# A nanobody against the helical face of a DUF6877 protein

A helical surface that mixes aliphatic side chains with polar and charged ones sets a binder two tasks at once: covering the hydrocarbon, and finding partners for any polar groups it takes out of water. That was the problem posed by the target here, a DUF6877 domain-containing protein from Lactobacillales. All the structures and binding outcomes below were predicted by computer, and none was measured.

Target sequence: MQIQERISEAASHIPGNIALVVLTDVDKRISDWKASGGKDEDSYMEQQARYVEHVADVFKQKHSN

Starting nanobody (VHH): QVQLQESGGGLVQAGGSLRLSCAASGTFFVLLSAGWYRQAPGKERELVAGINSDGSTNYADSVKGRFTISRDNAKNTVYLQMNSLKPEDTAVYYCAVRVVRLGGKVGLYRYWGQGTQVTVSS

Predicted complex (target, then binder):
Amino acid sequence: MQIQERISEAASHIPGNIALVVLTDVDKRISDWKASGGKDEDSYMEQQARYVEHVADVFKQKHSN
Amino acid sequence: QVQLQESGGGLVQAGGSLRLSCAASGTFFVLLSAGWYRQAPGKERELVAGINSDGSTNYADSVKGRFTISRDNAKNTVYLQMNSLKPEDTAVYYCAVRVVRLGGKVGLYRYWGQGTQVTVSS
Repeated sequence: MQIQERISEAASHIPGNIALVVLTDVDKRISDWKASGGKDEDSYMEQQARYVEHVADVFKQKHSN
Repeated sequence: QVQLQESGGGLVQAGGSLRLSCAASGTFFVLLSAGWYRQAPGKERELVAGINSDGSTNYADSVKGRFTISRDNAKNTVYLQMNSLKPEDTAVYYCAVRVVRLGGKVGLYRYWGQGTQVTVSS
């Protein structure tokens, strides 16, 4: 699964207002990484996917009211 | 769905200028980062210029001082002003964006334009 697909799958479990904030931050991190010469296959990209997955896990374990 | 419409390419003499436009359309999305890439025949696609959601920019060394990327958030449009064009700038130019989709399946999505030919004659 490509990194962006992982991010999007995880974000589908996050409330929309929170997802916008998280994904805006992820987009900036990815853009800055690439601007400095970073590549899609680097561990930094993996870390971004894991970050979004950890946020999603919080909401999977708690029910929204 | 988000769709991109590129325009502004064409044939120009060396030293001339062109302005490329890339308009994003669709429903329930937020345009985040965008960039222009180019690919000349037999070459790999390369990033030419990027612009983040906060307006910060980056450029390939080969175009610094000649090209300017900008955005109009009200129109969801990204521009590339290309000045002092050289024959080596000849390529197909592609707009690429990342967006957050807020309708349907929420997520971070990347879209590419169809490409527009820029040809710089000597």

Residues are numbered sequentially along each chain, without an antibody numbering scheme. Mutations were always in the binder, and each variant was built on and compared with the best design so far, called the template. The starting design could not be placed on the target with confidence.

## The CDR1 and CDR3 loops

Leu32Tyr + Leu102Ala, in CDR1 and CDR3 respectively, lowered predicted affinity. The variant had no reliable pose either, so there were no contacts to explain the drop.

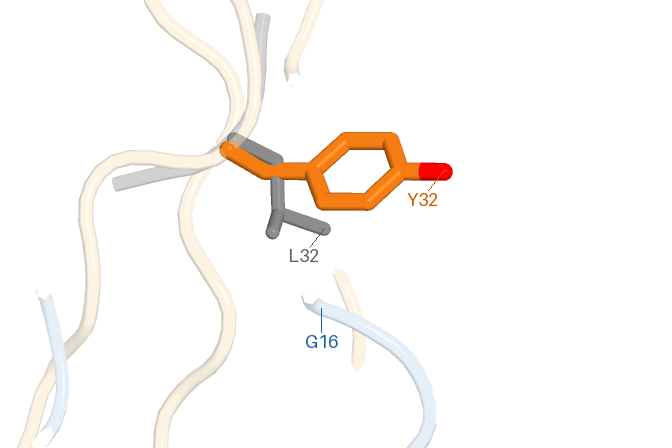
Leu32Tyr near target Gly16, with the old binder laid onto the new pose; close-ups show the old side chain in gray, the new one in orange and target residues in blue. Dashes in these pictures mark polar contacts in a single prediction; the text counts only contacts that most of the models share.

With Leu108Ile in CDR3, predicted affinity was lower. The mutation only moved a branch point closer to the backbone, and with the placement still uncertain, I could not say why that mattered.

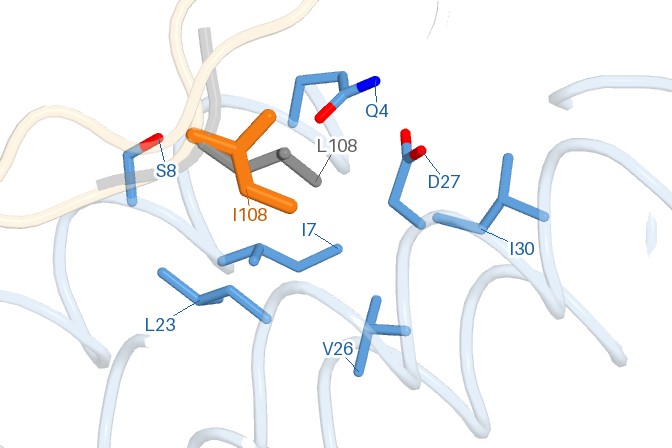
Leu108Ile with target Gln4, Ile7, Ser8, Leu23 and Asp27.

Phe28Ser + Arg98Asn gave a much higher predicted affinity and became the template. The binder now had a defined pose, in which Asn98 of CDR3 hydrogen-bonded to target Asp27, while Ser28 of CDR1 made no lasting contact. An amide is a good donor to a carboxylate, but the two mutations came together and neither could take the credit alone.

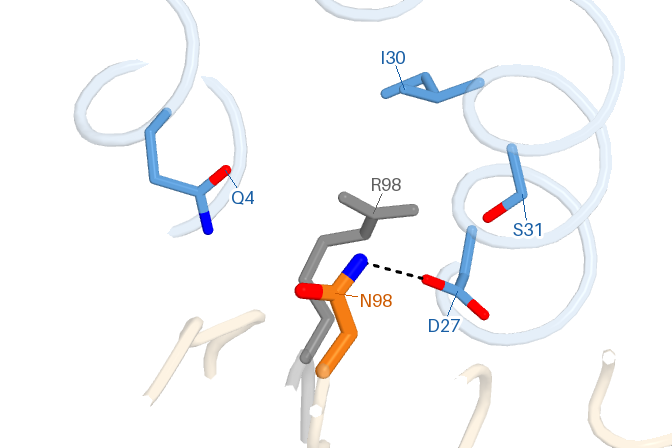
Arg98Asn with target Gln4, Asp27, Ile30 and Ser31.

## Around target Ser8, Ser12 and Thr24

Predicted affinity fell with Gly107Leu in CDR3. The glycine had grazed target Ser8 and Leu23, whereas the leucine lay against Ser12. Binder Lys105 and Val106 gained packing, but binder Leu108 lost its backbone hydrogen bond to target Gln4. The loop may have needed glycine's flexibility to seat that stretch of main chain.

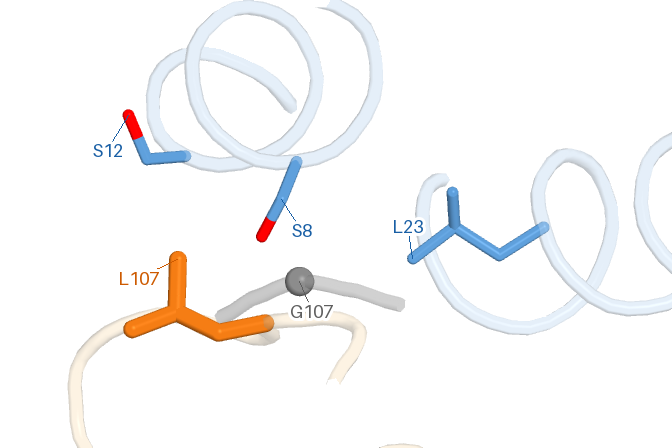
Gly107Leu with target Ser8, Ser12 and Leu23.

Leu32Asn + Ser56Asp came out lower in predicted affinity. Asn32 kept the leucine's packing against target Thr24 and Asp27 and added a hydrogen bond to Thr24. In CDR2, Ser56 had brushed target Lys28, but Asp56 found no steady partner despite its complementary charge. Hydrogen bonds from binder Ser33 to target Ser31 and from the binder Leu108 backbone to target Gln4 were lost, perhaps outweighing the new one.

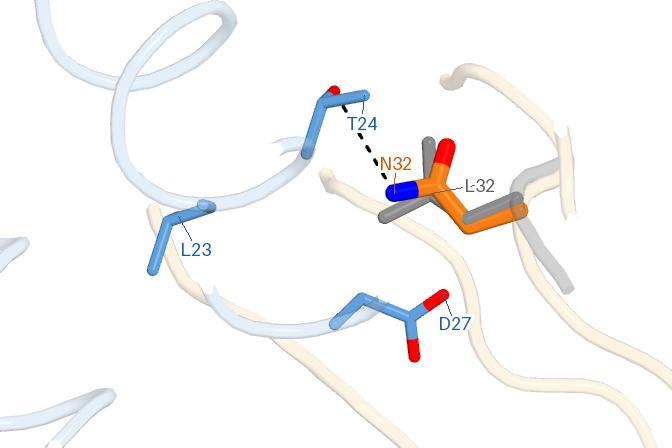
Leu32Asn with target Leu23, Thr24 and Asp27.

Tyr109Leu in CDR3 raised predicted affinity and was carried forward. Both side chains only skimmed target Gln4 and Ser8, so the benefit was probably indirect. Binder Asn52 replaced binder Ser33 as the hydrogen-bond partner of target Ser31, and binder Lys105 settled against target Ser12.

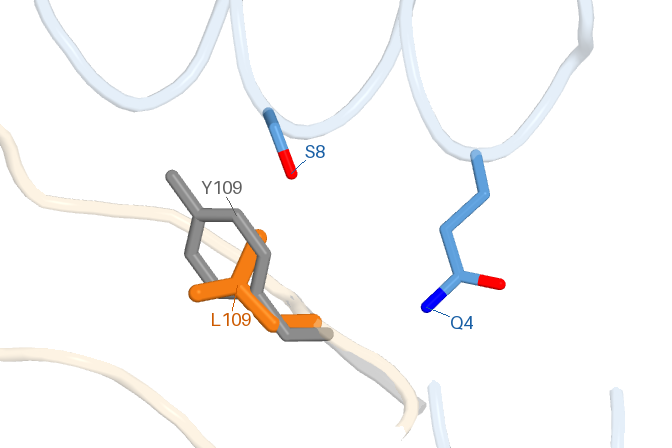
Tyr109Leu with target Gln4 and Ser8.

## CDR2 and the polar edges

For Ser33Tyr + Asn52Asp, predicted affinity was far lower, and the pose shifted. In CDR1, Tyr33 kept the backbone hydrogen bond to target Asp27 and leaned on Ser31, but lacked the serine's side-chain bond to Asp27. In CDR2, Asn52 had bonded to target Ser31 and Asp32. Asp52 instead formed a salt bridge with Lys28, against which binder Asp54 no longer packed, and sat close to the like charge of Asp32. That repulsion was a plausible cause, though it was not tested alone.

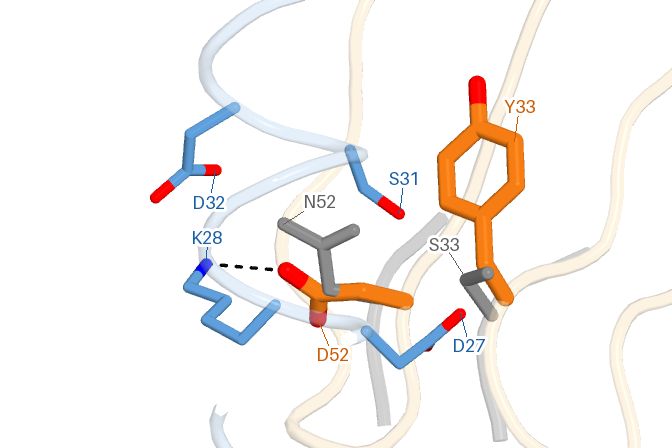
Asn52Asp + Ser33Tyr with target Asp27, Lys28, Ser31 and Asp32.

Ser53Asn + Asn98His sharply lowered predicted affinity. Ser53 of CDR2 had lightly touched target Thr24, but in the shifted pose Asn53 bonded to the backbone of Ala11 and Ile14. His98 lost the asparagine's bond to target Asp27 and made no stable contact. The bond from binder Asn52 to target Ser31 and the salt bridge from binder Lys105 to target Glu9 also went. Either mutation could have displaced the binder.

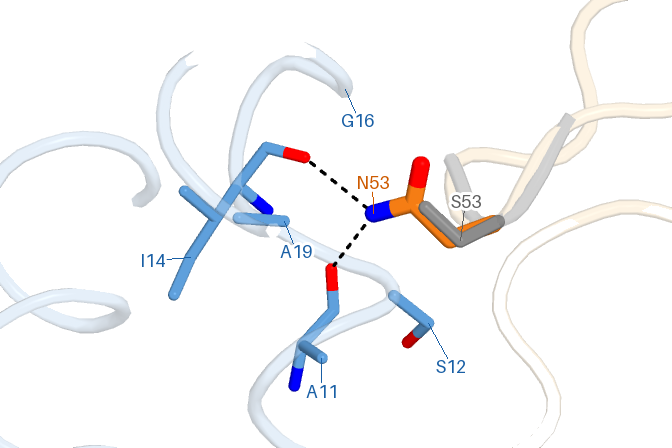
Ser53Asn with target Ala11, Ser12, Ile14, Gly16 and Ala19, the old binder laid onto the new pose.

The CDR3 pair Lys105Ser + Leu109Asp left predicted affinity below the template's. Lys105 had paired with target Glu9 and packed against Ser12, whereas the short serine only just reached Ser12. Asp109 remained as peripheral to target Gln4 and Ser8 as the leucine had been. The lost lysine contacts or the added negative charge might have been responsible.

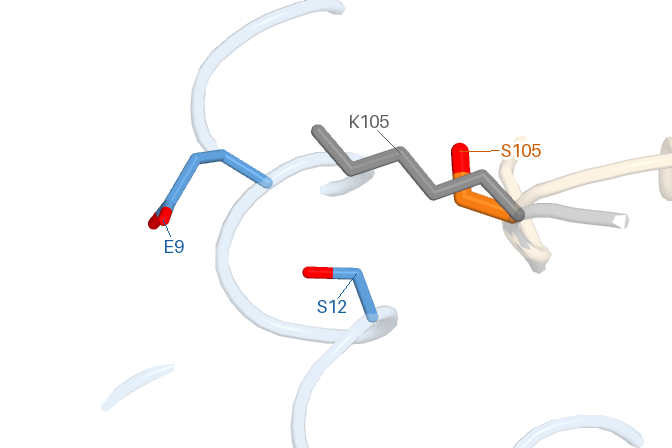
Lys105Ser with target Glu9 and Ser12.

## CDR3 and the aliphatic surface

Leu108Tyr produced a large rise in predicted affinity and became the template. The leucine had packed against target Ile7 and Leu23, with backbone hydrogen bonds to Gln4 and Ser8. Tyrosine kept all of this, extended the packing to Gln4, Ser8 and Asp27, and added a hydrogen bond to Asp27. Binder Leu102 also gained contact with target Gly16, and binder Val106 with Ala11 and Ala19, although the salt bridge to target Glu9 was lost. The broad ring seemed to fill this space more completely.

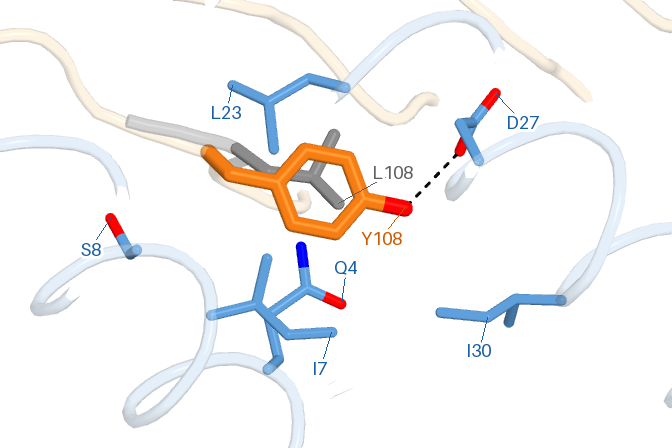
Leu108Tyr with target Gln4, Ile7, Ser8, Leu23 and Asp27.

Leu102Asn left predicted affinity essentially unchanged, and the template was kept. The leucine's contact with target Gly16 disappeared with nothing in its place, which suggested that it had contributed little.

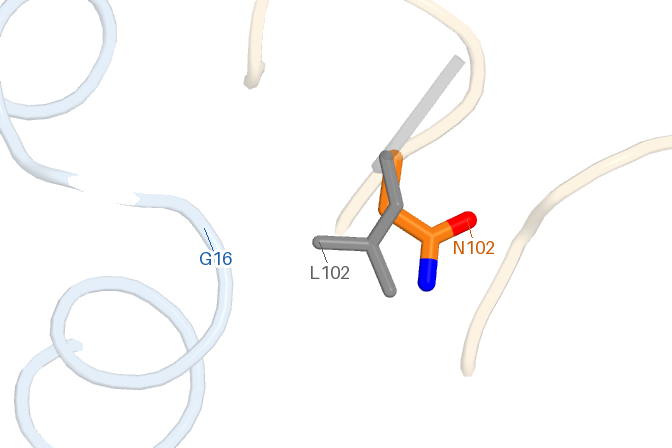
Leu102Asn with target Gly16.

Predicted affinity was much lower for Val100Asp. Like the valine, the aspartate lay against target Leu20 and Leu23, but leucines offer a carboxylate nothing in return for the water it sheds. That probably explained the cost. Binder Leu102, Lys105 and Val106 each lost a packing contact, while binder Asn52 gained one with target Lys28.

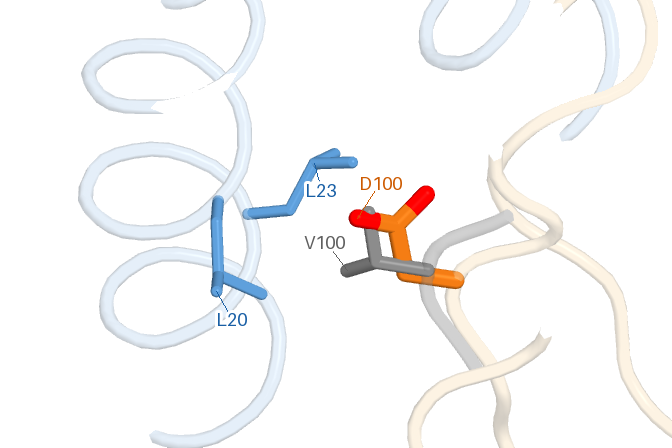
Val100Asp with target Leu20 and Leu23.

Ser33Ala + Tyr108Glu brought a steep fall in predicted affinity, and the binder could no longer be placed reliably. The pair removed two hydroxyls that had bonded to target Asp27 and replaced the ring with an acid. A carboxylate would be expected to sit poorly among target Ile7, Leu23 and Asp27, though its share of the loss was not isolated.

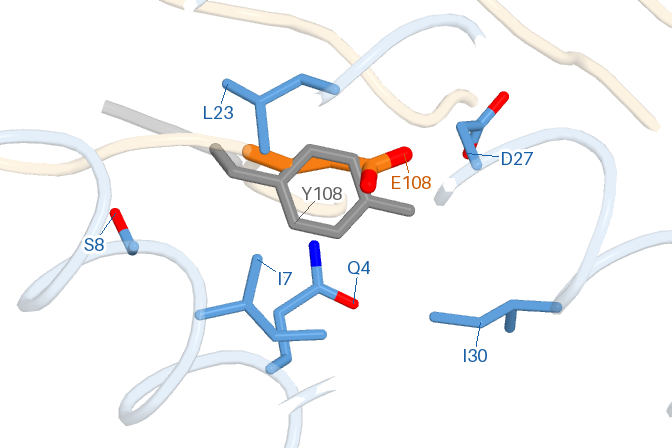
Tyr108Glu with target Gln4, Ile7, Ser8, Leu23 and Asp27, the variant laid onto the earlier design's pose.

## The neighborhood of target Asp27

Leu32Glu in CDR1 gave a far lower predicted affinity. The leucine had rested against target Thr24 and Asp27, and the variant had no dependable pose. Putting a charge into that packed position may have been costly.

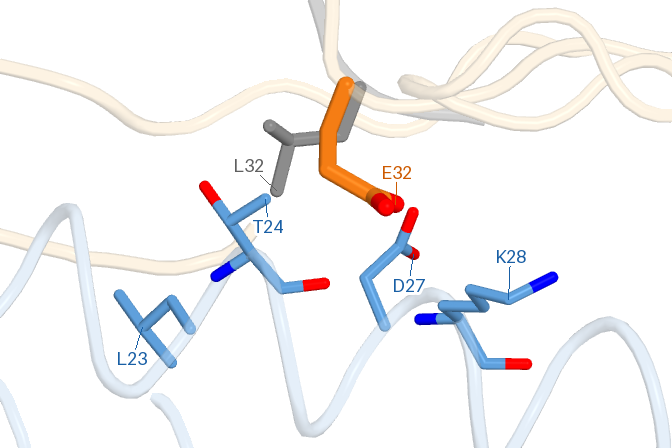
Leu32Glu with target Leu23, Thr24, Asp27 and Lys28, the variant laid onto the earlier design's pose.

With Leu32Arg, predicted affinity was also much lower, and the pose again became uncertain. Arginine could in principle have paired with target Asp27, so like-charge repulsion could not account for both results. More likely, the position favored leucine's shape and nonpolar surface over a charge of either sign.

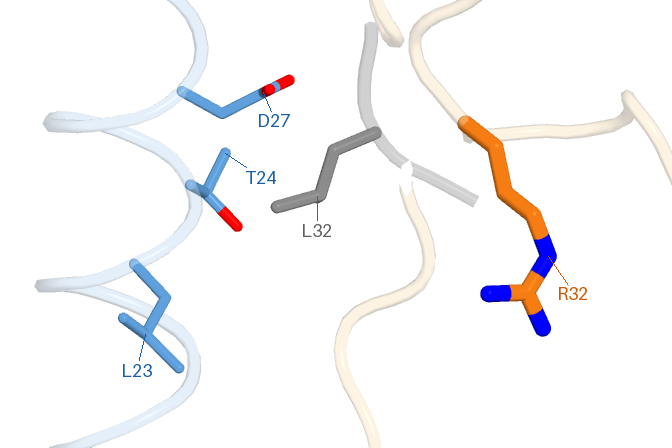
Leu32Arg with target Leu23, Thr24 and Asp27.

Arg101Leu in CDR3 made little difference to predicted affinity and was not retained. Neither residue engaged the target consistently, which fitted its indifference to the swap from charged to hydrophobic.

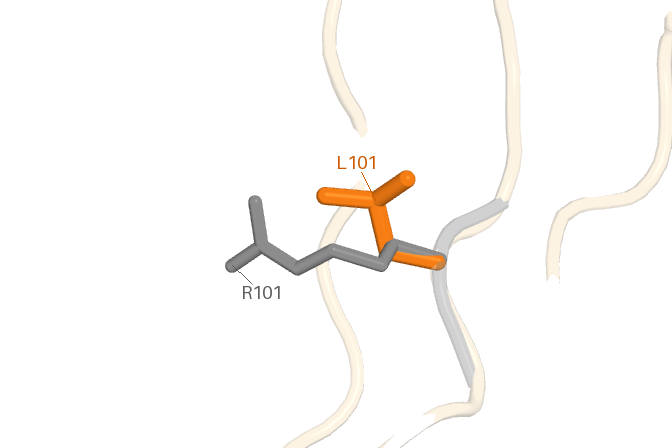
Arg101Leu, with no target residue close enough to be drawn.

Predicted affinity held about level with Ser33His, so the serine stayed. Histidine kept the backbone bond to target Asp27 and traded the side-chain bond for packing against Ser31. Binder Asn52 lost its bond to target Ser31 and gained packing against Lys28. Position 33 could apparently accept a ring, which cast more suspicion on Asn52Asp in the earlier pair, although histidine is not tyrosine.

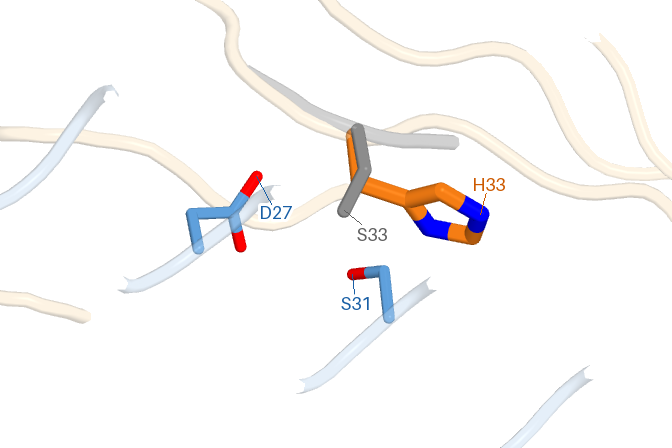
Ser33His with target Asp27 and Ser31.

Tyr108Phe was about equal to the template in predicted affinity and did not replace it. Phenylalanine kept the packing and both backbone bonds, losing only the hydroxyl's bond to target Asp27. This pointed to the ring as the source of tyrosine's advantage over leucine.

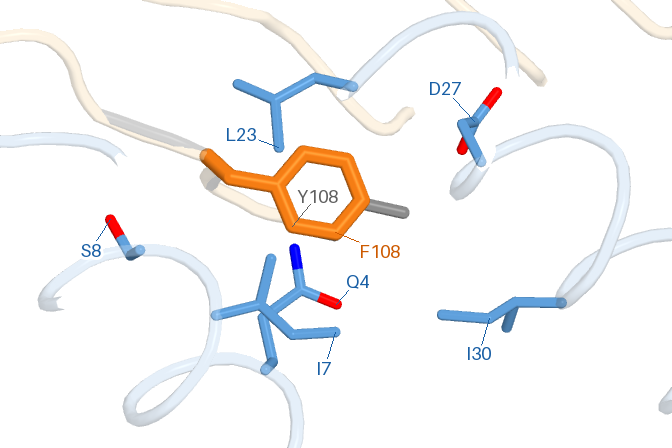
Tyr108Phe with target Gln4, Ile7, Ser8, Leu23 and Asp27.

Asn52Thr + Tyr108Leu lowered predicted affinity greatly. Thr52 packed against target Lys28 in place of the asparagine's bonds to Ser31 and Asp32. Leu108 kept the backbone bonds, but its packing shrank to target Ile7 and Leu23 and the bond to Asp27 was gone. Binder Ser33 regained its bond to target Ser31, while binder Ser56, Leu102 and Val106 each lost a contact. Reversing the earlier gain at 108 could explain much of the drop, leaving the threonine's effect unresolved.

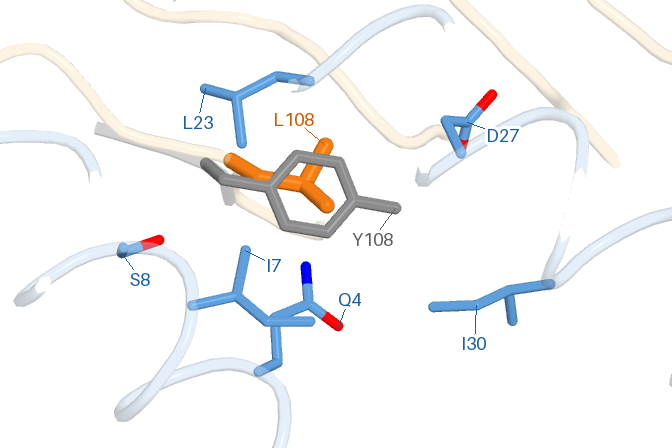
Tyr108Leu with target Gln4, Ile7, Ser8, Leu23 and Asp27.

## What this surface asked of a binder

The best design carried Phe28Ser + Arg98Asn + Leu108Tyr + Tyr109Leu. It had a confidently modelled interface and a far higher predicted affinity than the start.

Final sequence: QVQLQESGGGLVQAGGSLRLSCAASGTSFVLLSAGWYRQAPGKERELVAGINSDGSTNYADSVKGRFTISRDNAKNTVYLQMNSLKPEDTAVYYCAVNVVRLGGKVGYLRYWGQGTQVTVSS

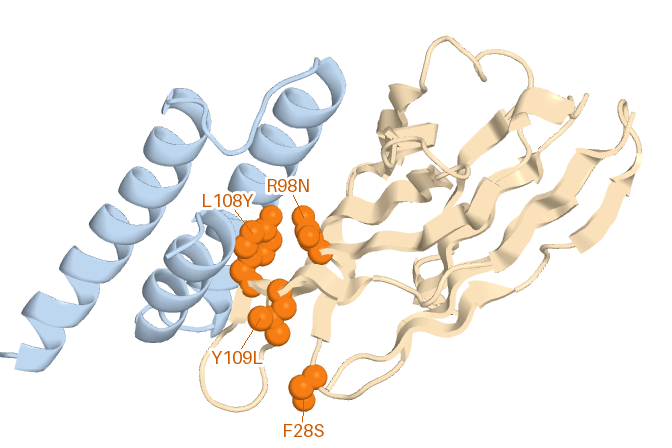
The whole final complex, with the target in pale blue, the binder in pale orange and side chains that differ from the start as orange spheres.

The predictions favored an aromatic ring at binder position 108, with or without a hydroxyl, covering target Ile7 and Leu23 while its backbone bonded to Gln4 and Ser8. They also favored nonpolar side chains at binder Val100, against target Leu20 and Leu23, and at binder Leu32, against Thr24 and Asp27. In CDR3, glycine was preferred to leucine at 107 and leucine to tyrosine at 109, while positions 101 and 102 tolerated the changes tried.

On the polar side, the favored design met target Asp27 with neutral donors at binder Ser33 and Asn98, bonded to target Ser31 and Asp32 through binder Asn52, and engaged target Lys28 through binder Asp54 and Ser56. Of these positions, only 33 was varied alone, and it accepted histidine. The predictions argued most clearly against either charge at binder position 32 and an acid at 100 and, on the weaker evidence of paired mutations, against acids at 52 and 108.